# Side-chain replacements in a minibinder against a cyanobacterial cAMP-binding protein

The starting design was a 79-residue minibinder that laid two helices against a cAMP-binding protein from Cyanophyceae.

Target sequence: MYSTNRPVNSSFSQNPNNTSSSSLPQRLFTRREVIPPRNDVLWRIERGAVRTLTWSEDGAFITLGYWGPGDLVGYPLSRVKPYQIECLTSVEVSVLPPQMWHQDVEALVSHIQQSEELLSIVHRKPISLRLWQFLVWLSEKFGREVEQGKLIDLNVTHQEMAEVLNTTRVTVTRLLQQFEDEQALVRHKRRIIIRLPNKDGRK

Starting binder: DDDDDDDDDARRFFRAFVRNSSSRARRFRRFLRENLDDVRRLARGGGNEEAAELLIEMIQFFGEEMVSYMLDEDDDDDD

A model of the two together, with the target as the first chain:
């Protein structure tokens, strides 16, 4: 009874205002939409979350990153082809033409730091450590404090986790259950809460 | 004989390092950490466009490294 799978209008009539703006142009996207592949702009995420991905010739997806408010994404940031920006939530972005790219040097630095962090995580040898560190990383980037710990405020499927971690969905599902059995995380309303470390340090 | 100004060599060295990207990500991460302040200083000193270009090349490099790593796992155990 809550299945309203019919979007109202692809144009999303709340076009913010190309006439009143002294700021960057803005665009709105819905969950699972692909942001257009423009060679001549960067997109700054103002609200929501996206992932960037590519795929090999055999169709295996490779996740390049997860991006949220303040982050930059776009075709000019990649020499990898294909390159796709998929919205994980509803998303609002600003459009940055090339003459504006140098105005946000710290966002470019942040992009590198986050890419380095993710690359480091996917190099971890034991897959259980790899998954755990990825969950912690998601909680730092997309999390909020709740009473039981840190809620990852992003819905990432087991298959999507498998794709970024270079493992199988079955392995991810098994390891998540193990973490929950060990009380390292709990699940609430389809979300993961990373439990905060106890102050006695026994982990 | 041609004098390469060595004052801001981190920019040139990084571009050469990126182009020879067979290096391991660990060496690249170390170089990045040691030189991020230099890139920020370049940006504050009026070199914003140069800093942005360098950073974009670094971002492109990380994308290629991720793909290379994810496709080239056959020789390692995944213990």
């Amino acid at each position: 009874m809550y299945s309203t799978n019919r979007p109202v209008n692809s144009s999303f009539s709340q076009n913010p205002n190309n006439t009143s703006s002294s700021s960057l142009p803005q665009r709105l996207f819905t969950r699972r939409e692909v942001i257009p592949p423009r060679n001549d702009v960067l997109w700054r995420i103002e609200r929501g979350a996206v992932r960037t991905l590519t795929w090999s010739e055999d169709g295996a997806f490779i996740t390049l990153g997860y991006w949220g408010p303040g982050d930059l994404v776009g075709y000019p940031l990649s020499r990898v082809k294909p390159y796709q920006i998929e919205c994980l939530t509803s998303v609002e972005v600003s459009v940055l033409p090339p003459q504006m790219w140098h105005q946000d040097v710290e966002a470019l630095v942040s992009h590198i730091q986050q890419s380095e962090e993710l690359l480091s995580i996917v190099h971890r040898k034991p897959i259980s450590l790899r998954l755990w560190q990825f969950l912690v990383w998601l909680s730092e980037k997309f999390g909020r404090e709740v009473e039981q710990g840190k809620l990852i405020d992003l819905n990432v499927t087991h298959q999507e986790m498998a794709e970024v971690l270079n493992t199988t969905r079955v392995t991810v599902t098994r390891l998540l259950q193990q973490f929950e059995d060990e009380q390292a995380l709990v699940r609430h309303k389809r979300r993961i809460i990373i439990r905060l470390p106890n102050k006695d340090g026994r982990k | 004989d041609d004098d390469d100004d060595d004052d801001d060599d981190a920019r040139r060295f990084f571009r050469a390092f990126v182009r020879n990207s067979s290096s391991r990500a660990r060496r690249f991460r170390r170089f990045l950490r040691e030189n991020l302040d230099d890139v920020r200083r370049l940006a504050r000193g009026g070199g914003n466009e140069e800093a942005a270009e360098l950073l974009i090349e670094m971002i492109q490099f990380f994308g290629e490294e991720m793909v290379s790593y994810m496709l080239d796992e056959d020789d390692d155990d995944d213990d």

Helix 2 supplied most of the interface. Its L55, I56, M58, I59, F62 and M66 covered a largely hydrophobic surface that included target L77, L108, I112 and L119. Helix 1 added L36 and A43, and salt bridges joined R40 to target E106 and E64 to target R79. Here and below, residues belong to the binder unless marked as the target's.

All structures and outcomes were predicted, with no affinity measurements behind them. Each mutant was built from and compared with the baseline, the best design up to that point.

## V67A and D79S

The first mutant combined V to A at position 67 with D to S at position 79. V67 had rested against target V80, while D79 grazed target K125. Predicted affinity was essentially unchanged, and neither replacement was kept. Alanine still reached target V80, which may explain the tolerance, and S79 had no lasting contact.

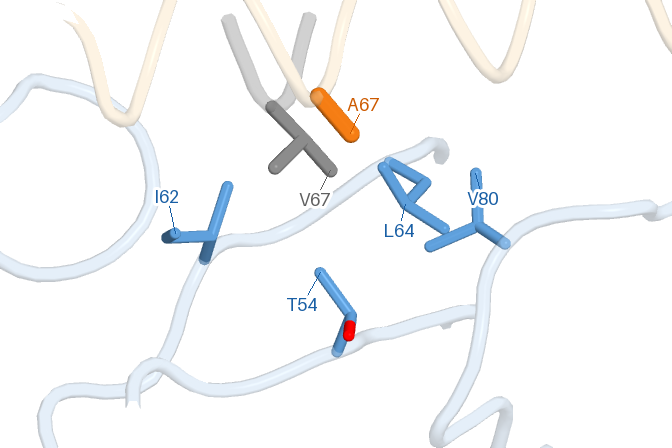
V to A at position 67 near target I62 and V80, with the old side chain gray, the new one orange and target residues blue. These views use one predicted model apiece and draw its polar contacts as dashes; the text follows the consensus of the predictions, so the two can differ.

## E49D and Y69R

E to D at position 49 and Y to R at position 69 altered residues lying against target H102 and H123, respectively. The pair was predicted to be neutral and was set aside. D49 hydrogen-bonded to target H102 and R69 touched target L119 and H123, but the E64 salt bridge disappeared, perhaps offsetting the gains.

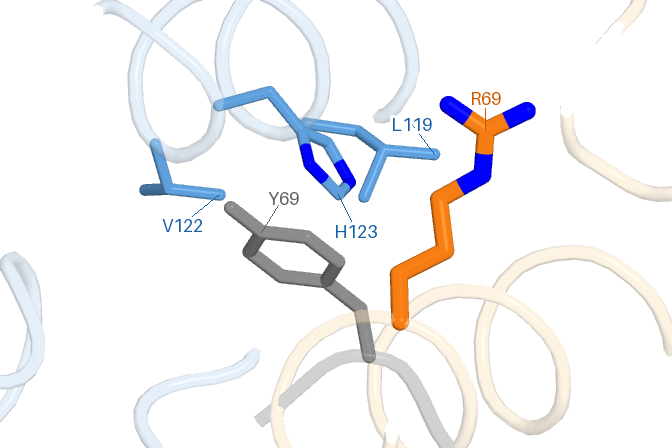
Y to R at position 69, with target L119, V122 and H123.

## R33L, A52K, L55N and Y69F

Four replacements came together: R to L at position 33, A to K at position 52, L to N at position 55 and Y to F at position 69. R33 had no steady partner, A52 touched target H102, L55 met target L108, V109 and I112, and Y69 met target H123.

Predicted affinity fell sharply, and the mutant was discarded. No reliable binding arrangement emerged, so new contacts could not be assigned. Placing an amide and a charge along the hydrophobic face was a plausible cause, although no replacement was tested alone.

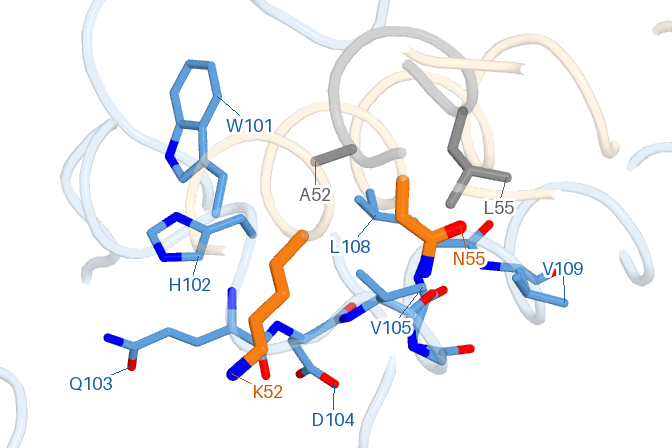
L to N at position 55 and A to K at position 52, overlaid on the earlier pose beside target residues W101 to V109.

## N48T, F62L, M70I and D78N

This mutant carried N to T at position 48, F to L at position 62, M to I at position 70 and D to N at position 78. N48 had touched target H102; F62, target I112, S115, E116 and L119; and M70, target I62 and N166. D78 only brushed target K125.

The modelled interaction got stronger, and all four entered the baseline. T48 added a hydrogen bond to target H102, L62 retained target I112 and S115, I70 kept the same partners, and N78 had none. L36 also reached target I112. The new bond and adjusted packing may have helped, but their contributions could not be separated.

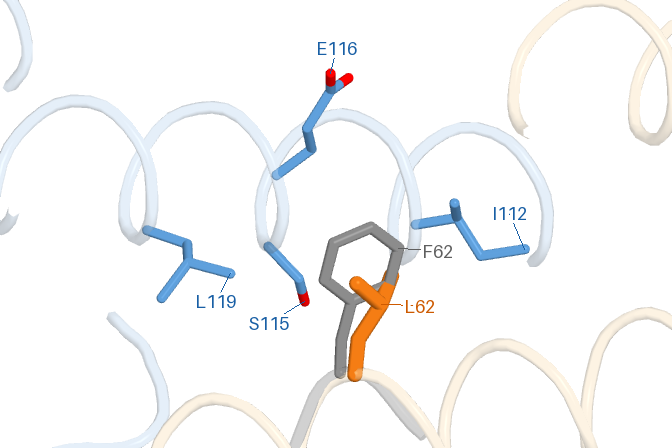
F to L at position 62, with target I112, S115, E116 and L119.

## F14M and L55H

F to M at position 14 changed a residue outside the interface, and L to H at position 55 changed one seated on target L108, V109 and I112. Predicted affinity fell, so the baseline stood. M14 made no steady contact. H55 kept leucine's partners and added target V105, yet the R40 salt bridge, the T48 hydrogen bond and the contact of L36 with target I112 were lost. A polar ring probably fitted this aliphatic patch poorly.

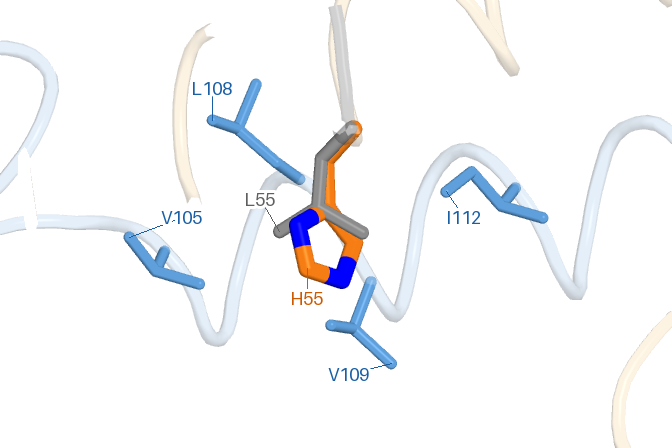
L to H at position 55 among target V105, L108, V109 and I112.

## F14L and E64H

Next came F to L at position 14, off the interface, and E to H at position 64, the salt-bridge partner of target R79. The modelled interaction held steady, and neither was adopted. L14 remained unengaged, while H64 merely skimmed target V80. The bridge thus seemed dispensable, as ion pairs competing with water often are.

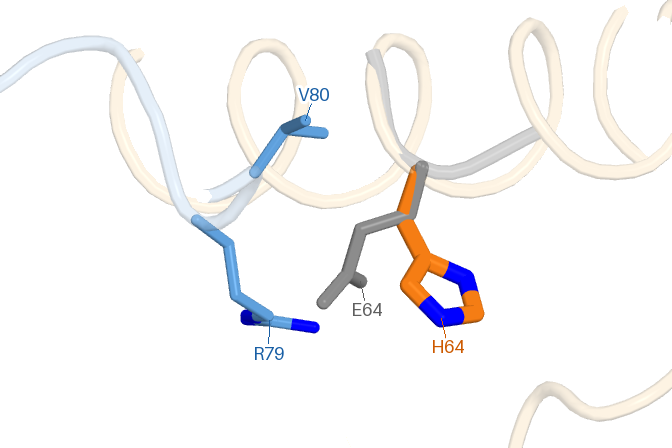
E to H at position 64, with target R79 and V80.

## I59Q and L62Q

I to Q at position 59 accompanied L to Q at position 62. I59 had contacted target L77, L108, H111 and I112, and L62 had contacted target I112 and S115. The predicted effect was neutral, leaving the baseline in place. Q59 lay against target L77 and hydrogen-bonded to target H111 and S115. Q62 bonded to the backbone of target I112 and touched target S115 and E116. These polar partners probably compensated for lost hydrophobic packing.

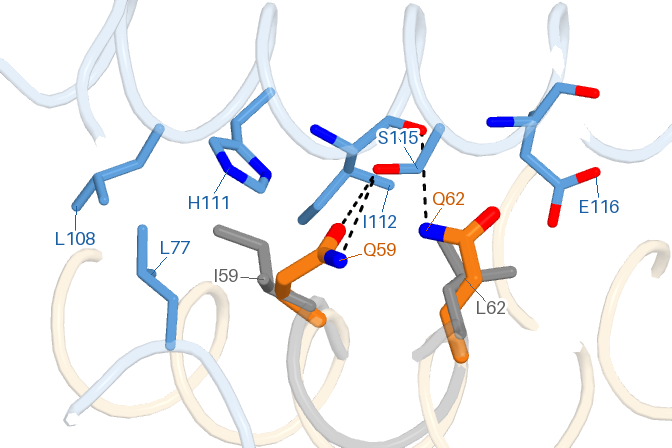
I to Q at position 59 and L to Q at position 62, near target H111, I112 and S115.

## A25L and F28I

A to L at position 25 and F to I at position 28 affected helix 1 residues that lacked stable target contacts. Predicted affinity rose, and both were carried forward. L25 now lay against target S120 and H123, whereas I28 only grazed target L119. Leucine's longer reach likely extended the interface, though position 28 may also have contributed.

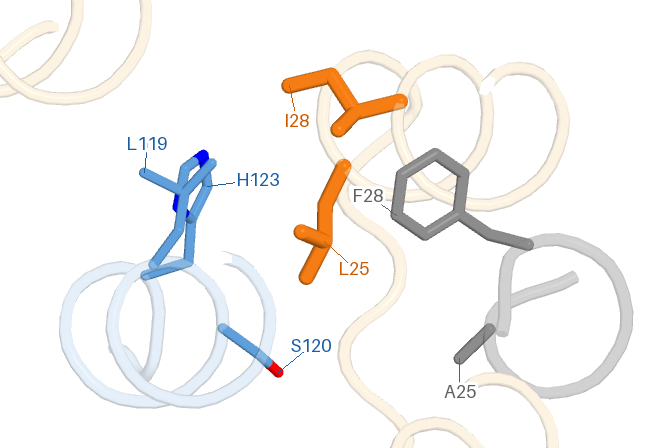
A to L at position 25 and F to I at position 28 near target L119, S120 and H123, with the old binder overlaid on the new pose.

## L36V and A52V

L to V at position 36 shortened a side chain touching target V109 and I112, while A to V at position 52 enlarged one touching target H102. The combination was predicted to be deleterious and was dropped. V36 reached only target V109. V52 gained target W101 and L108, but T48 lost its hydrogen bond, E49 left target H102, and I56 left target L108. Either lost reach or crowding could have been responsible.

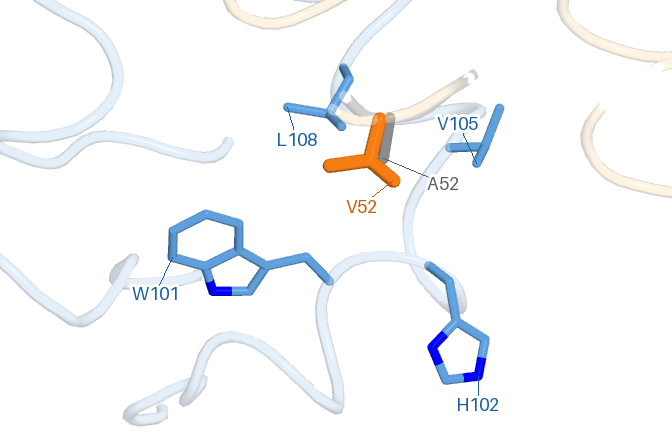
A to V at position 52, with target W101, H102, V105 and L108.

## F14W and F17I

F to W at position 14 and F to I at position 17 replaced two rings with no regular target partner. Predicted affinity hardly moved, and the baseline was retained. Neither new side chain engaged the target, consistent with positions outside the binding face.

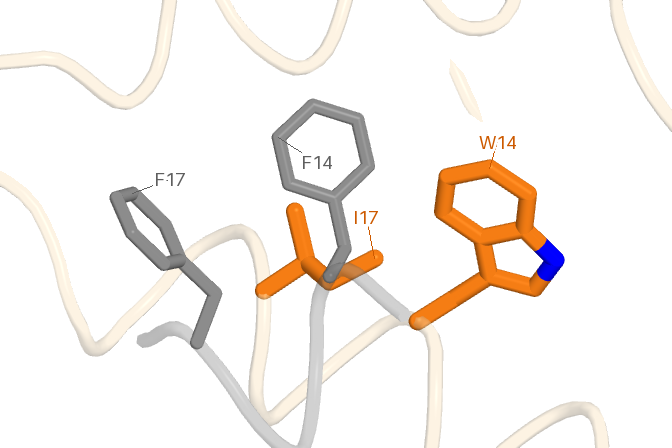
F to W at position 14 and F to I at position 17, with the old binder overlaid on the new pose and no target residue close enough to draw.

## D1E and V18I

D to E at position 1 and V to I at position 18 also involved residues without steady contacts. This mutant was predicted to be neutral and was not kept. Both positions stayed unengaged, and a new hydrogen bond from D74 to target N166 brought no evident advantage.

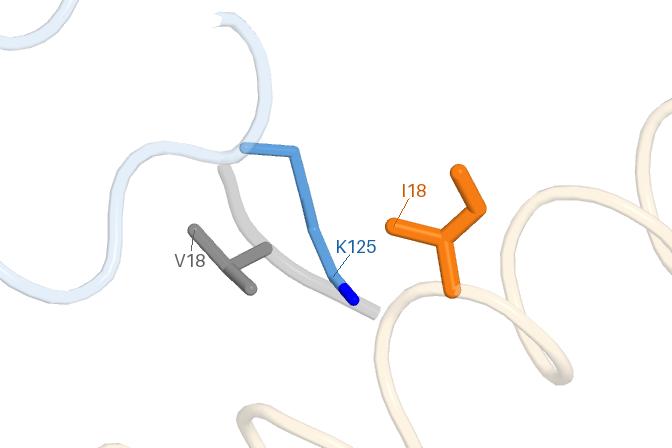
V to I at position 18 near target K125, with the old binder overlaid on the new pose.

## D1W, E49D, A52V and I70Y

The replacements were D to W at position 1, E to D at position 49, A to V at position 52 and I to Y at position 70. D1 had been free, E49 and A52 touched target H102, and I70 touched target I62 and N166. The modelled interaction was about as strong as before, and none was retained.

W1 stayed free, D49 brushed target H102, and V52 again added target W101 and L108. Y70 met target I62 and V164 and hydrogen-bonded to the backbone of target E163 and V164, while Y69 bonded to that of target V122. Contacts lost by L36, R40 and A43 may have cancelled these gains. V52 was evidently tolerable in this combination.

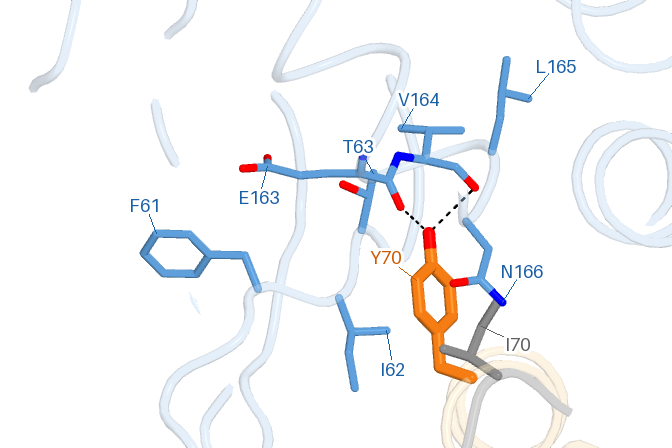
I to Y at position 70, with target I62, E163, V164 and N166.

## E49L and I70S

E to L at position 49, beside target H102, was paired with I to S at position 70, beside target I62 and N166. With predicted affinity level, the baseline stayed. L49 still touched target H102, and S70 kept only target I62. Y69 gained a hydrogen bond to the backbone of target V122, while L36 lost its packing and R40 its salt bridge. The contacts did not readily explain why these losses cost so little.

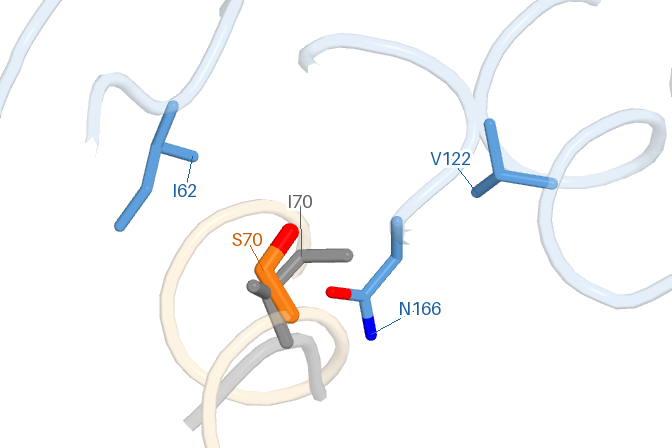
I to S at position 70, with target I62, V122 and N166.

## R29Q and D74R

This mutant joined R to Q at position 29 with D to R at position 74. R29 had leaned on target E116, and D74 had no persistent contact. The pair was predicted to be beneficial and became part of the baseline. Q29 added a hydrogen bond to target E116, and R74 bonded to target N166 and the backbone of target F61. Well-placed hydrogen-bond donors probably helped at one or both sites.

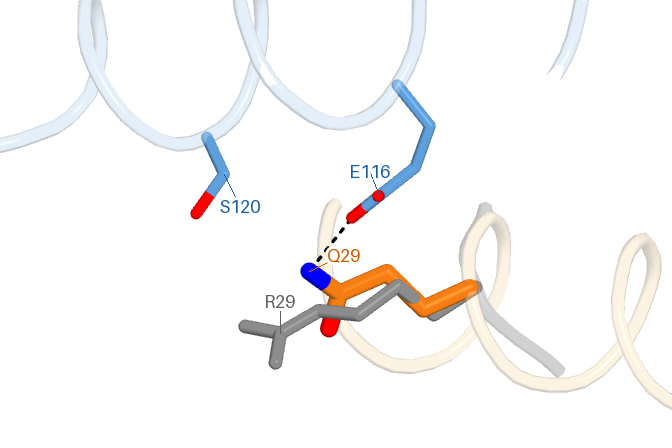
R to Q at position 29, with target E116 and S120.

## L25I, E49M, L71V and E73D

L to I at position 25 came with E to M at position 49, L to V at position 71 and E to D at position 73. L25 had covered target L119, S120 and H123, E49 touched target H102, L71 touched target I62, and E73 formed a salt bridge with target K125.

The modelled interaction got weaker, and the set was rejected. M49 kept its partner, but I25 lost target S120, V71 scarcely reached target I62, and D73 traded the bridge for a hydrogen bond to target N166. Reduced reach at several sites was a likely explanation.

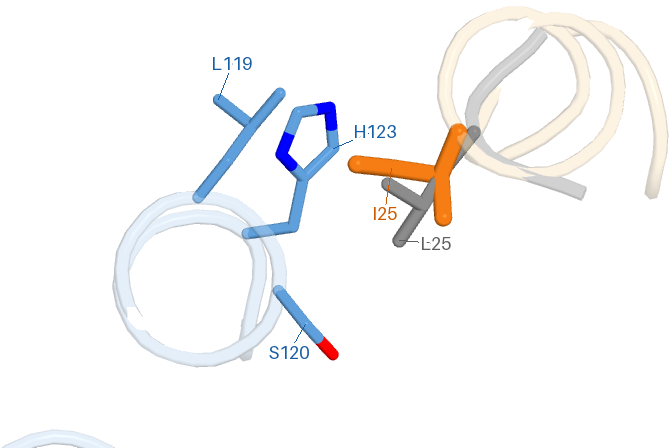
L to I at position 25, with target L119, S120 and H123.

## L25H, L36M, T48F and Y69L

Another mutant combined L to H at position 25, L to M at position 36, T to F at position 48 and Y to L at position 69. L25 had contacted target L119, S120 and H123; L36, target V109 and I112; T48, target H102 and V105; and Y69, target V122 and H123.

No clear shift in predicted affinity followed, and the baseline was kept. H25 and M36 made only glancing contacts, F48 touched target H102 without a hydrogen bond, and L69 retained both partners. The R40 bridge was lost, and target V105 exchanged A43 for L55. These thinner contacts left the outcome unexplained.

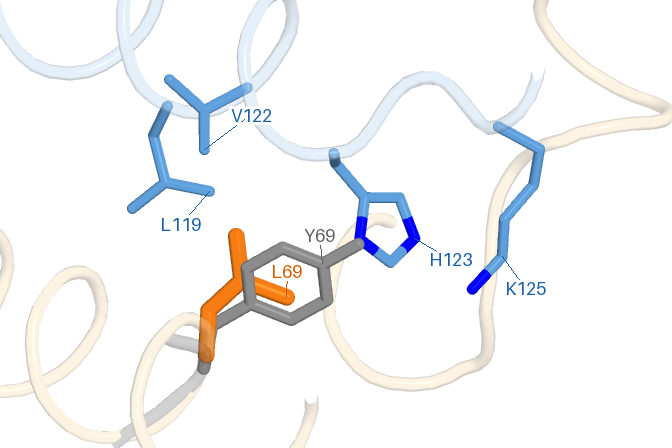
Y to L at position 69, with target L119, V122, H123 and K125.

## F13I and V18S

F to I at position 13 and V to S at position 18 altered residues with no stable hold on the target. The result was predicted to be neutral, and neither was taken up. I13 stayed unengaged and S18 just brushed target R124, presumably too lightly to matter.

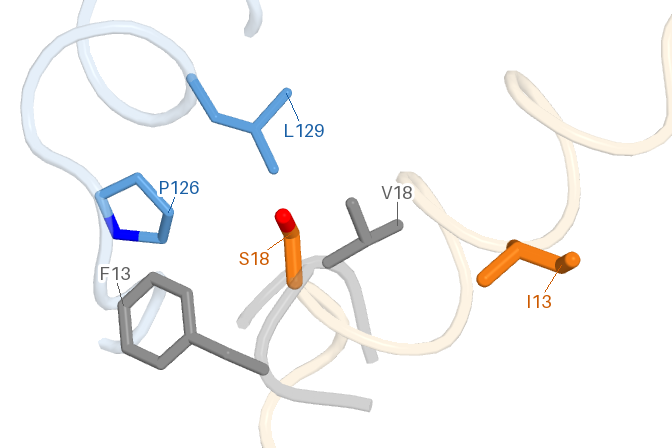
V to S at position 18 and F to I at position 13 near target P126 and L129, with the old binder overlaid on the new pose.

## The final design and what the target favors

The best design was the baseline containing L25, I28, Q29, T48, L62, I70, R74 and N78. Its predicted affinity was far above that of the start, and its interface was modelled with confidence.

Final binder: DDDDDDDDDARRFFRAFVRNSSSRLRRIQRFLRENLDDVRRLARGGGTEEAAELLIEMIQFLGEEMVSYILDERDDDND

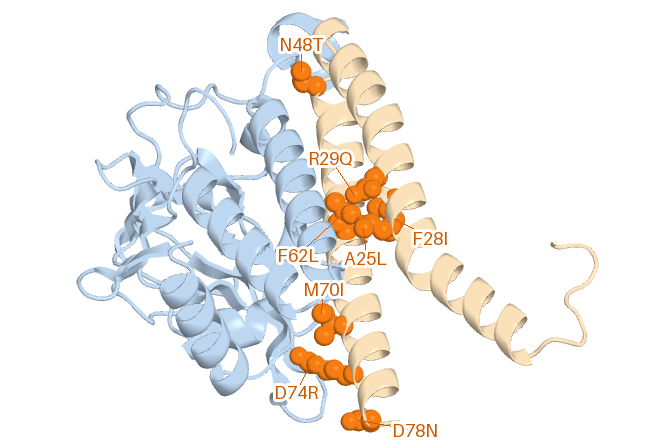
The final complex, with the target pale blue, the binder pale orange and side chains that differ from the start as orange spheres.

The predictions favored a hydrophobic core of L55, I56, M58 and M66 along the target surface from L108 to V122, flanked by leucines at positions 25, 36 and 71. Position 55 appeared the most demanding, since both mutants with a polar residue there lost predicted affinity. Positions 56, 58 and 66 were never varied. Glutamines were tolerated at 59 and 62, where they found hydrogen-bond partners.

Around this core, the favored designs placed hydrogen-bonding side chains at positions 29, 48 and 74, facing target E116, H102 and N166, respectively. Positions 49, 64, 69 and 70 accepted varied chemistry, and mutants confined to positions 1 to 18 offered no gain. Because replacements always came in groups, individual preferences remained inferences. On that footing, the predictions argued against polar groups at position 55 and against exchanging the flanking leucines for β-branched valine or isoleucine.